# Designing a minibinder against a UrcA family protein

The target is a UrcA family protein from Alphaproteobacteria.

Target sequence: MLVAAAVATSAVETWTAGDDGLTQRFAEDLRLATAAMTGPPLRATIAQIEPTSGGKWITTVTFRRAGRDIYVARCTRKERDLPQCAQRAAAAAERLLRKVR

Starting binder sequence: GLEEIIRRVRKVFKRGNPRKIVRITNVVLAYVEREEFEELMRLKRAFKRGELSSKKLAKVVVKLARKFITSPSRLAQLLSVLDSN

Computed backbone of the complex, before any changes:
């Protein structure tokens, strides 16, 4: 008898709109940070990371449930600090999954 | 308003700047629903491979932008891309 380990599916479904390296790296960071989260399905749509004046970058993650935008996580950091934006978006996902209104 | 923004989007697609065309498409992708997301991703990929004209991609992007880029927050994001270089 073969016993296969089941791959747990995260409650967070990540949709990545940008094809560039920054957005892809951010999306992977967010995917990893949310991989173990459970709860009702939650979609995280990751917009392409855009530059601002002043050498910083804006991340925008729109969390949607049942077709409605329920929270927008926006974070502005220098490129080296974009992983902090992924951590903040993951914290937001965790809060939304905990049934905290 | 929206019609001025749509006119600007059409102008970007007409001028043929592939990088900006993809960035605008990505703004719209962030806000559509699942069926439209899958379709627009396919068309974006075809455009990037040279298998779909910018004119054909623009028709779909404009149609979806009218439908889904309707809130002030979403419009501001599209404007930010239009205003950038």
């Amino acid at each position: 008898m073969l016993v296969a380990a089941a791959v747990a599916t995260s409650a967070v479904e990540t949709w990545t709109a940008g094809d560039d390296g920054l957005t892809q790296r951010f999306a992977e960071d967010l995917r990893l940070a949310t991989a173990a989260m459970t709860g009702p399905p939650l979609r995280a749509t990751i917009a392409q990371i855009e530059p601002t004046s002043g050498g910083k970058w804006i991340t925008t993650v729109t969390f949607r449930r049942a077709g409605r935008d329920i929270y927008v996580a926006r974070c502005t950091r220098k490129e080296r600090d974009l992983p902090q934006c992924a951590q903040r978006a993951a914290a937001a996902a965790e809060r939304l999954l905990r049934k905290v209104r | 308003g929206l019609e001025e923004i749509i006119r600007r989007v059409r102008k970007v697609f007409k001028r043929g700047n592939p990088r900006k065309i993809v960035r605008i498409t990505n703004v719209v992708l962030a806000y559509v629903e699942r069926e439209e997301f899958e379709e627009l991703m396919r068309l974006k990929r075809a455009f990037k491979r040279g298998e779909l004209s910018s004119k054909k991609l623009a028709k779909v992007v404009v149609k979806l932008a009218r439908k889904f880029i309707t809130s002030p927050s979403r419009l501001a994001q599209l404007l930010s891309v239009l205003d950038s270089n």

All structures and binding outcomes here are computed predictions, not measurements.

## Step 1: Y31K

In your view, does Y31K push the binder's predicted affinity up or down? Neither, it seems, so the starting design remains the reference, the best design so far.

The binder's Tyr31, in helix 2, rests against the target's Thr62 and makes a backbone hydrogen bond to Arg64. Lysine keeps that bond and trades the packing for a salt bridge with the target's Asp69. In this pose, the two may roughly balance.

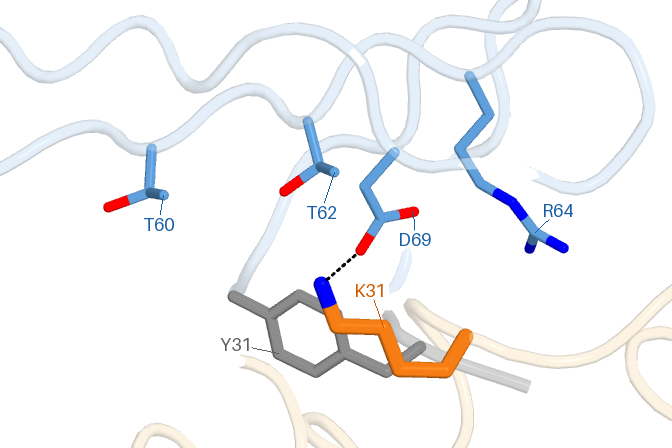
Y31K near target Thr60, Thr62, Arg64 and Asp69, with the old side chain gray, the new one orange and target residues blue. Each close-up shows one of several predicted models, with close polar atoms joined by dashes; the text goes by what most predictions agree on, which may be fewer bonds.

## Step 2: Q77R

Gain, loss or no change from Q77R? No change in predicted binding, and the reference stays.

Gln77, in the binder's helix 5, only grazes the target's Thr60. Arginine brings a positive charge near the target's Arg74. Like charges repel, but a flexible side chain at the interface's edge may escape much of the penalty.

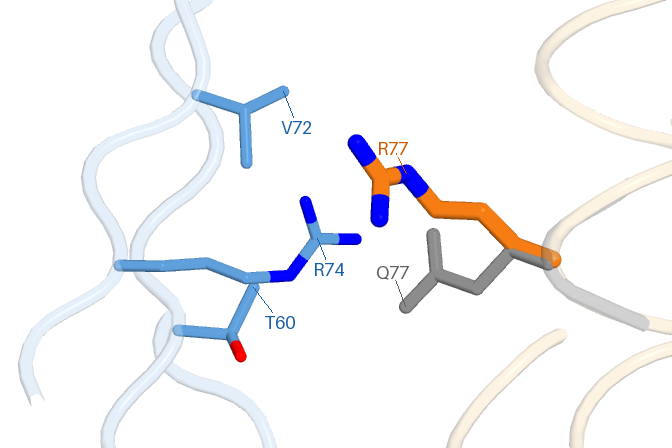
Q77R near target Thr60, Val72 and Arg74, with the old binder laid onto the new pose.

## Step 3: A30N

Does A30N compromise predicted binding relative to the reference? No, it matches it, and is set aside.

Ala30, in the binder's helix 2, lies against the target's Thr45. The larger asparagine also reaches Ala47, but the binder's Tyr31 loses contact with the target's Thr62, which may cancel any benefit.

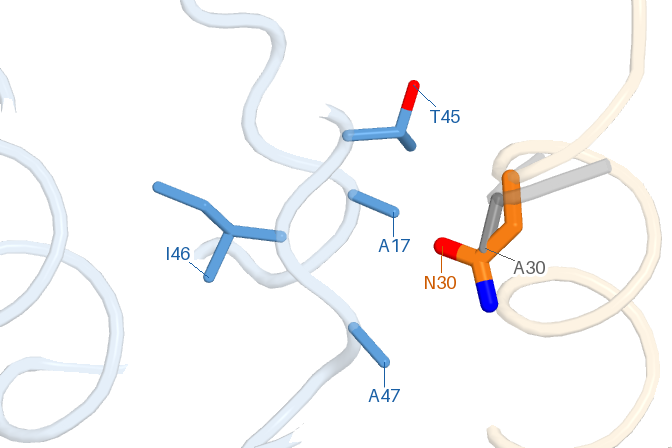
A30N near target Ala17, Thr45, Ile46 and Ala47.

## Step 4: R10K

Could you say whether the binder is expected to attach better after R10K? No, about as before, so Arg10 stays.

Neither arginine nor lysine makes a lasting target contact from this spot in the binder's helix 1. The swap also keeps the positive charge, leaving little reason for a difference.

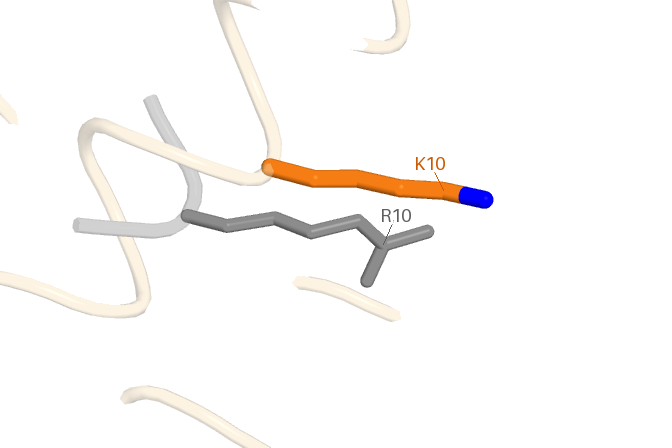
R10K, with no target residue close enough to be drawn.

## Step 5: V32A

Is predicted binding impaired by V32A? No, it is preserved, and the reference is unchanged.

Val32 sits in the binder's loop between helices 2 and 3, where its backbone hydrogen-bonds to the target's Arg64. With alanine, the bond goes to the target's Arg43 instead. The contact does not use the side chain, which probably explains why trimming it is tolerated.

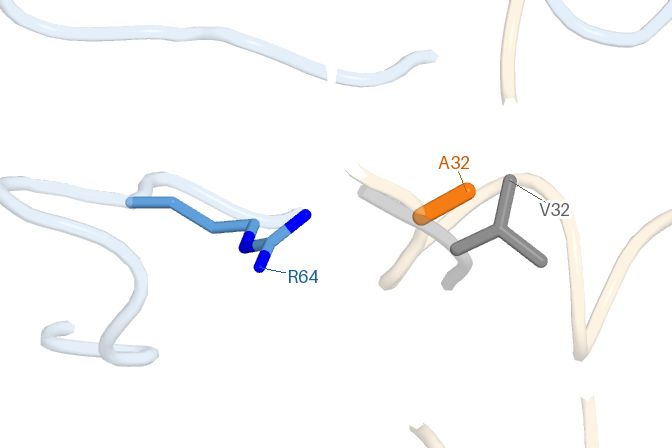
V32A beside target Arg64.

## Step 6: R34D

Would you expect R34D to move affinity up or down? In neither direction, by the prediction, and it is not kept.

Arg34, in the binder's helix 3, forms a salt bridge with the target's Glu13 and leans on Trp15. Aspartate still touches Trp15, but packs and pairs with the target's Arg43. With both charges available nearby, either sign can apparently find a partner.

Elsewhere, the binder's Asn26 gains contacts with Asp19 and Gln48, and its Glu38 with Trp15. Against that, the binder's Tyr31, Glu33 and Lys44 lose their links to Thr62, Arg64 and Ala17, respectively.

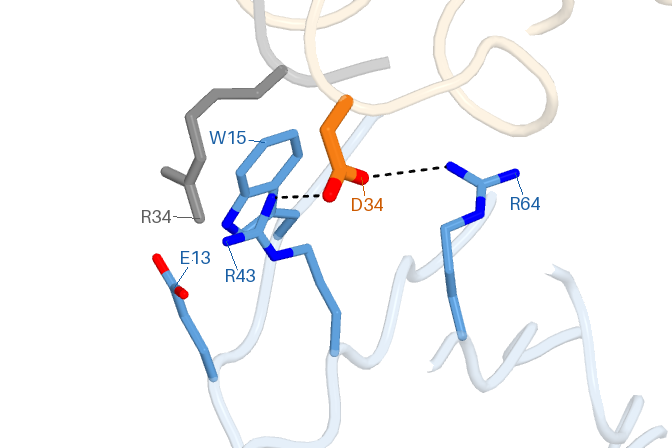
R34D among target Glu13, Trp15, Arg43 and Arg64.

## Step 7: F37Y

Does F37Y bring a gain, a loss or no change? No change is predicted, so Phe37 remains.

The binder's Phe37, in helix 3, packs against the target's Trp15. Tyrosine preserves that aromatic contact and adds a hydrogen bond to the backbone of the target's Thr16. The extra bond may only repay the cost of taking a hydroxyl out of water.

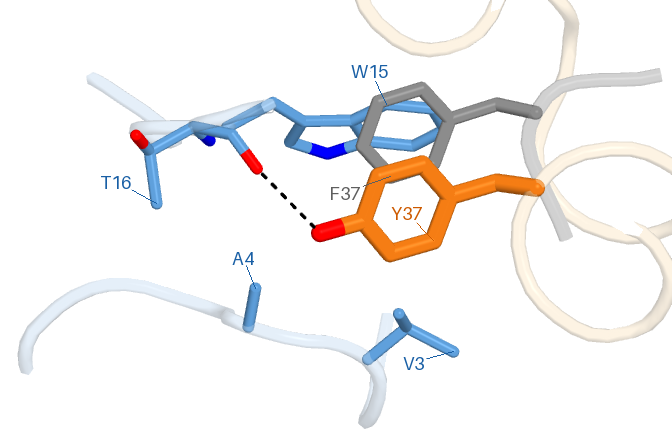
F37Y near target Val3, Ala4, Trp15 and Thr16.

## Step 8: V32T

Is modelled binding compromised by V32T? No, it is level with the reference, which stays in place.

Threonine is about the size of valine but polar. As with alanine, the binder's loop backbone bonds to the target's Arg43 in place of Arg64, again suggesting that the main chain matters most here.

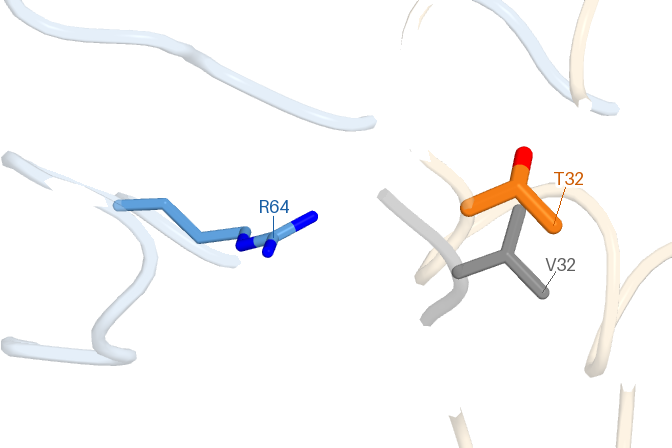
V32T beside target Arg64.

## Step 9: Y31W

After Y31W, is the binder predicted to hold the target better? No, much as before, and Tyr31 is retained.

Tryptophan keeps the backbone hydrogen bond from the binder's helix 2 to the target's Arg64, but loses tyrosine's packing against Thr62. The larger ring finds no new partner, and this pose seems able to spare the lost contact.

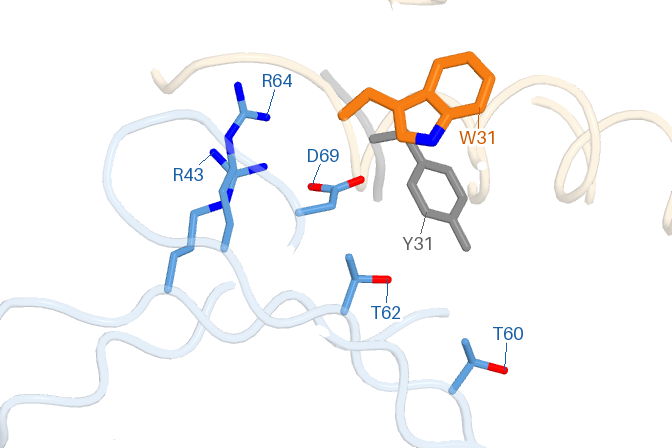
Y31W near target Arg43, Thr60, Thr62, Arg64 and Asp69.

## Step 10: F37P

Does F37P impair predicted binding? Yes, severely, and it is discarded.

The variant cannot be placed on the target with confidence, so its contacts are unknown. Proline removes the binder's ring that meets the target's Trp15, and it lacks the backbone amide hydrogen that helps hold a helix together. Lost packing and a distorted helix 3 could both contribute.

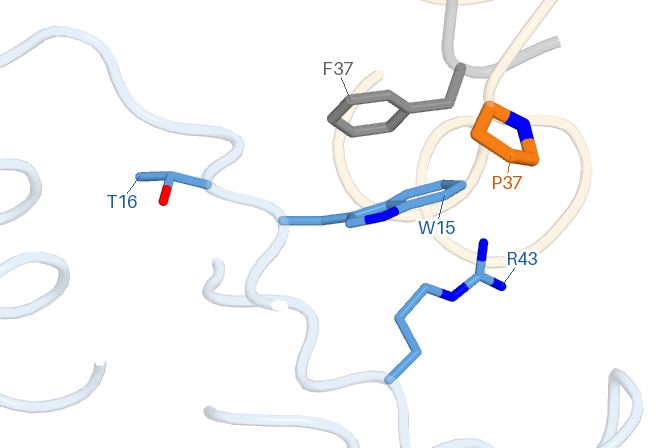
F37P near target Trp15, Thr16 and Arg43, with the variant laid onto the earlier design's pose.

## Step 11: Q77H

What is your guess: does Q77H send predicted affinity up or down? Up, and this variant becomes the reference.

In the binder's helix 5, glutamine's glancing contact with the target's Thr60 gives way to an equally light one between histidine and Ala47. The binder's Tyr31 also loses its packing on Thr62, and its Lys44 a hydrogen bond to the backbone of Ala17. These contacts do not explain the improvement.

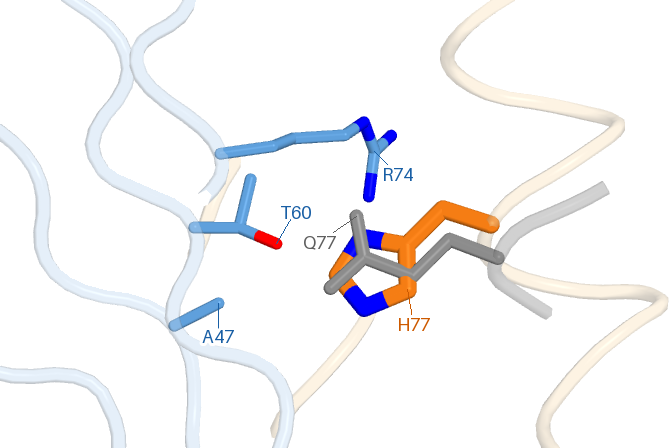
Q77H near target Ala47, Thr60 and Arg74.

## Step 12: F47W

Gain, loss or no change with F47W? A large predicted gain, so Trp47 joins His77 in the new reference.

Neither residue at this position in the binder's helix 3 keeps in contact with the target, yet the pose shifts. The binder's Val22 now packs against the target's Gln48. The binder's Asn26 moves from Ala17 to Ala47, and exchanges its earlier hydrogen bond with Gln48 for one to that residue's backbone. The binder's Ala30 lets go of Ala47.

The effect is probably indirect: the bulkier ring may alter how the binder's helices sit together, presenting helix 2 more favorably.

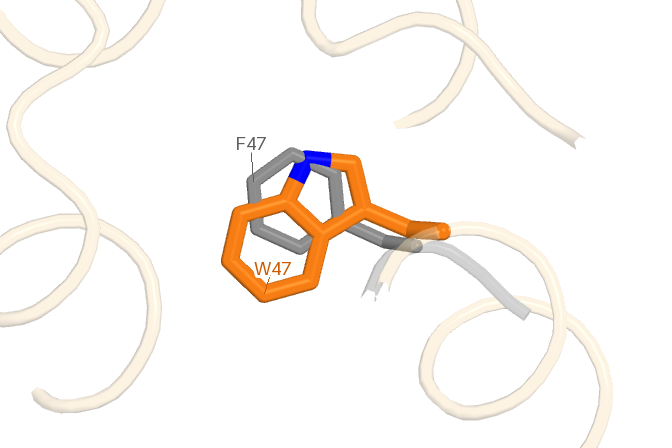
F47W with the old binder laid onto the new pose and no target residue close enough to be drawn.

## Step 13: F37L

Relative to the reference, does F37L compromise predicted binding? Yes, heavily, so Phe37 stays.

From helix 3, the binder's Phe37 now touches both Trp15 and Ala17 of the target, whereas leucine reaches only Trp15. The binder's Val22 and Asn26 lose their hold on Gln48, and its Leu29 loses a backbone hydrogen bond to Arg43. A new salt bridge from the binder's Glu33 to Arg43 does not make up for this.

Since tyrosine is tolerated in the earlier pose while proline and leucine each fare badly, this position seems to need an aromatic ring.

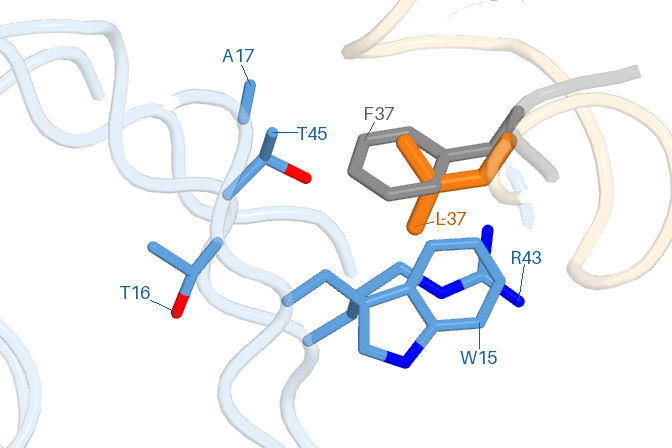
F37L near target Trp15, Thr16, Ala17, Arg43 and Thr45.

## Step 14: V22G

Can you tell whether V22G makes the binder attach better? No, it is predicted to attach far less well, and is dropped.

The binder's Val22, in helix 2, rests on the target's Gln48. Glycine has no side chain to do so, and the binder's Asn26 also loses its bond to the Gln48 backbone. Valine may brace this patch, though glycine's flexibility could also loosen the helix.

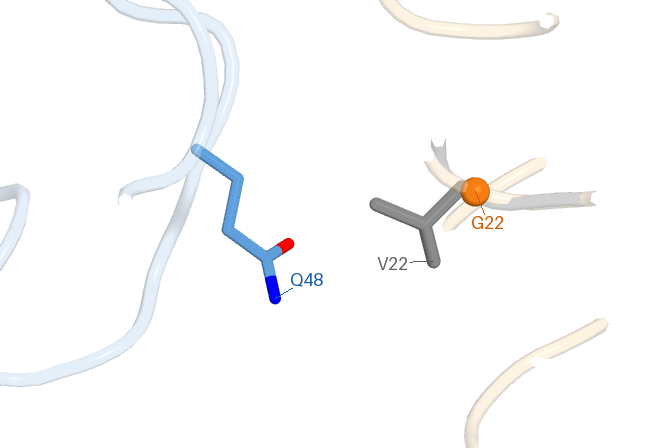
V22G beside target Gln48.

## Step 15: R23N

Is binding expected to suffer from R23N? No, it holds steady, and the reference keeps Arg23.

This arginine in the binder's helix 2 lies along the target's Glu50 and forms a salt bridge with it. Asparagine retains the packing and offers a hydrogen bond instead, so a neutral polar partner appears to be enough.

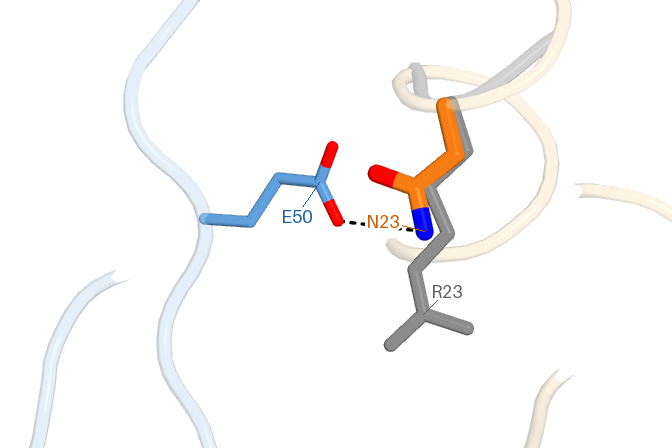
R23N beside target Glu50.

## Step 16: Y31K

In your opinion, does Y31K push the current reference's predicted affinity up or down? Sharply down, and Tyr31 stays.

Here the binder's Tyr31, in helix 2, packs against both Thr62 and Asp69 of the target. Lysine keeps the backbone bond to Arg64 and the Asp69 contact, adding a salt bridge there, but loses Thr62. The binder's Arg74 also stops packing against Asp69.

The same substitution is neutral in step 1. The shifted pose may depend more on the ring, so tolerance in one design need not carry over to another.

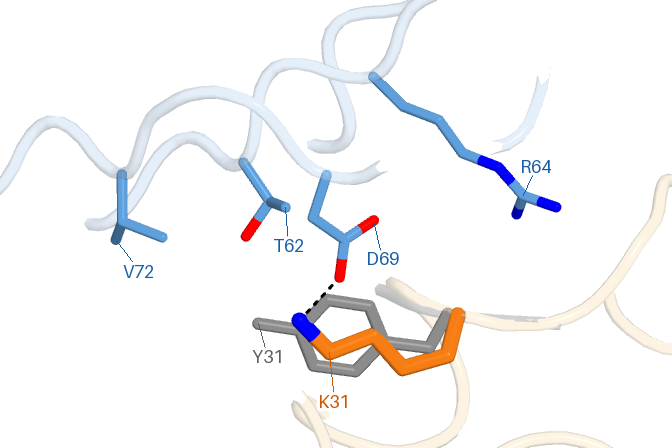
Y31K near target Thr62, Arg64, Asp69 and Val72.

## The best design and what the target wants

The best design, from step 12, carries Q77H+F47W. It is predicted to bind far better than the start, with a confidently modelled interface.

Final binder sequence: GLEEIIRRVRKVFKRGNPRKIVRITNVVLAYVEREEFEELMRLKRAWKRGELSSKKLAKVVVKLARKFITSPSRLAHLLSVLDSN

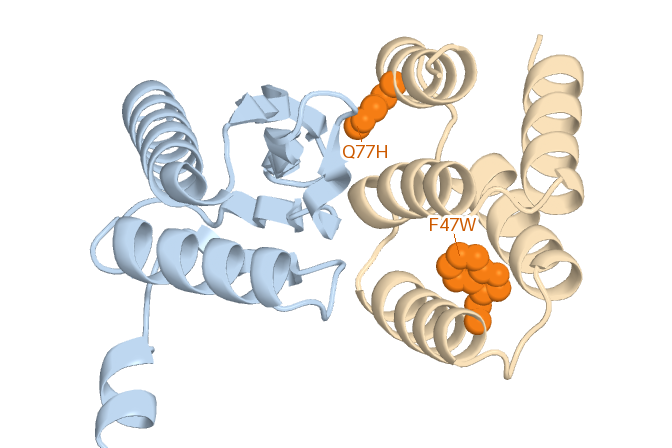
The final complex, with the target pale blue, the binder pale orange and the side chains that differ from the start as orange spheres.

The predictions favor a binder whose helices 2 and 3 pack against the target's strands and adjoining loops. Binder position 37 calls for an aromatic ring against Trp15 and Ala17, and position 31 for tyrosine against Thr62 and Asp69. The binder's Val22 and Asn26 hold the patch around Gln48, while its backbone from Leu29 to Val32 hydrogen-bonds to Arg43 and Arg64. Tryptophan at binder position 47 and histidine at 77 are favored despite little or no direct contact.

Salt bridges join the binder's Arg23, Glu33, Arg34, Arg45 and Arg74 to the target's Glu50, Arg64, Glu13, Asp19 and Asp69, respectively. Those tested look negotiable: position 23 accepts asparagine and, in the earlier pose, position 34 accepts aspartate.

The predictions argue against proline or leucine at binder position 37, glycine at 22 and, in the final pose, lysine at 31. A new salt bridge is no dependable replacement for a well-placed ring.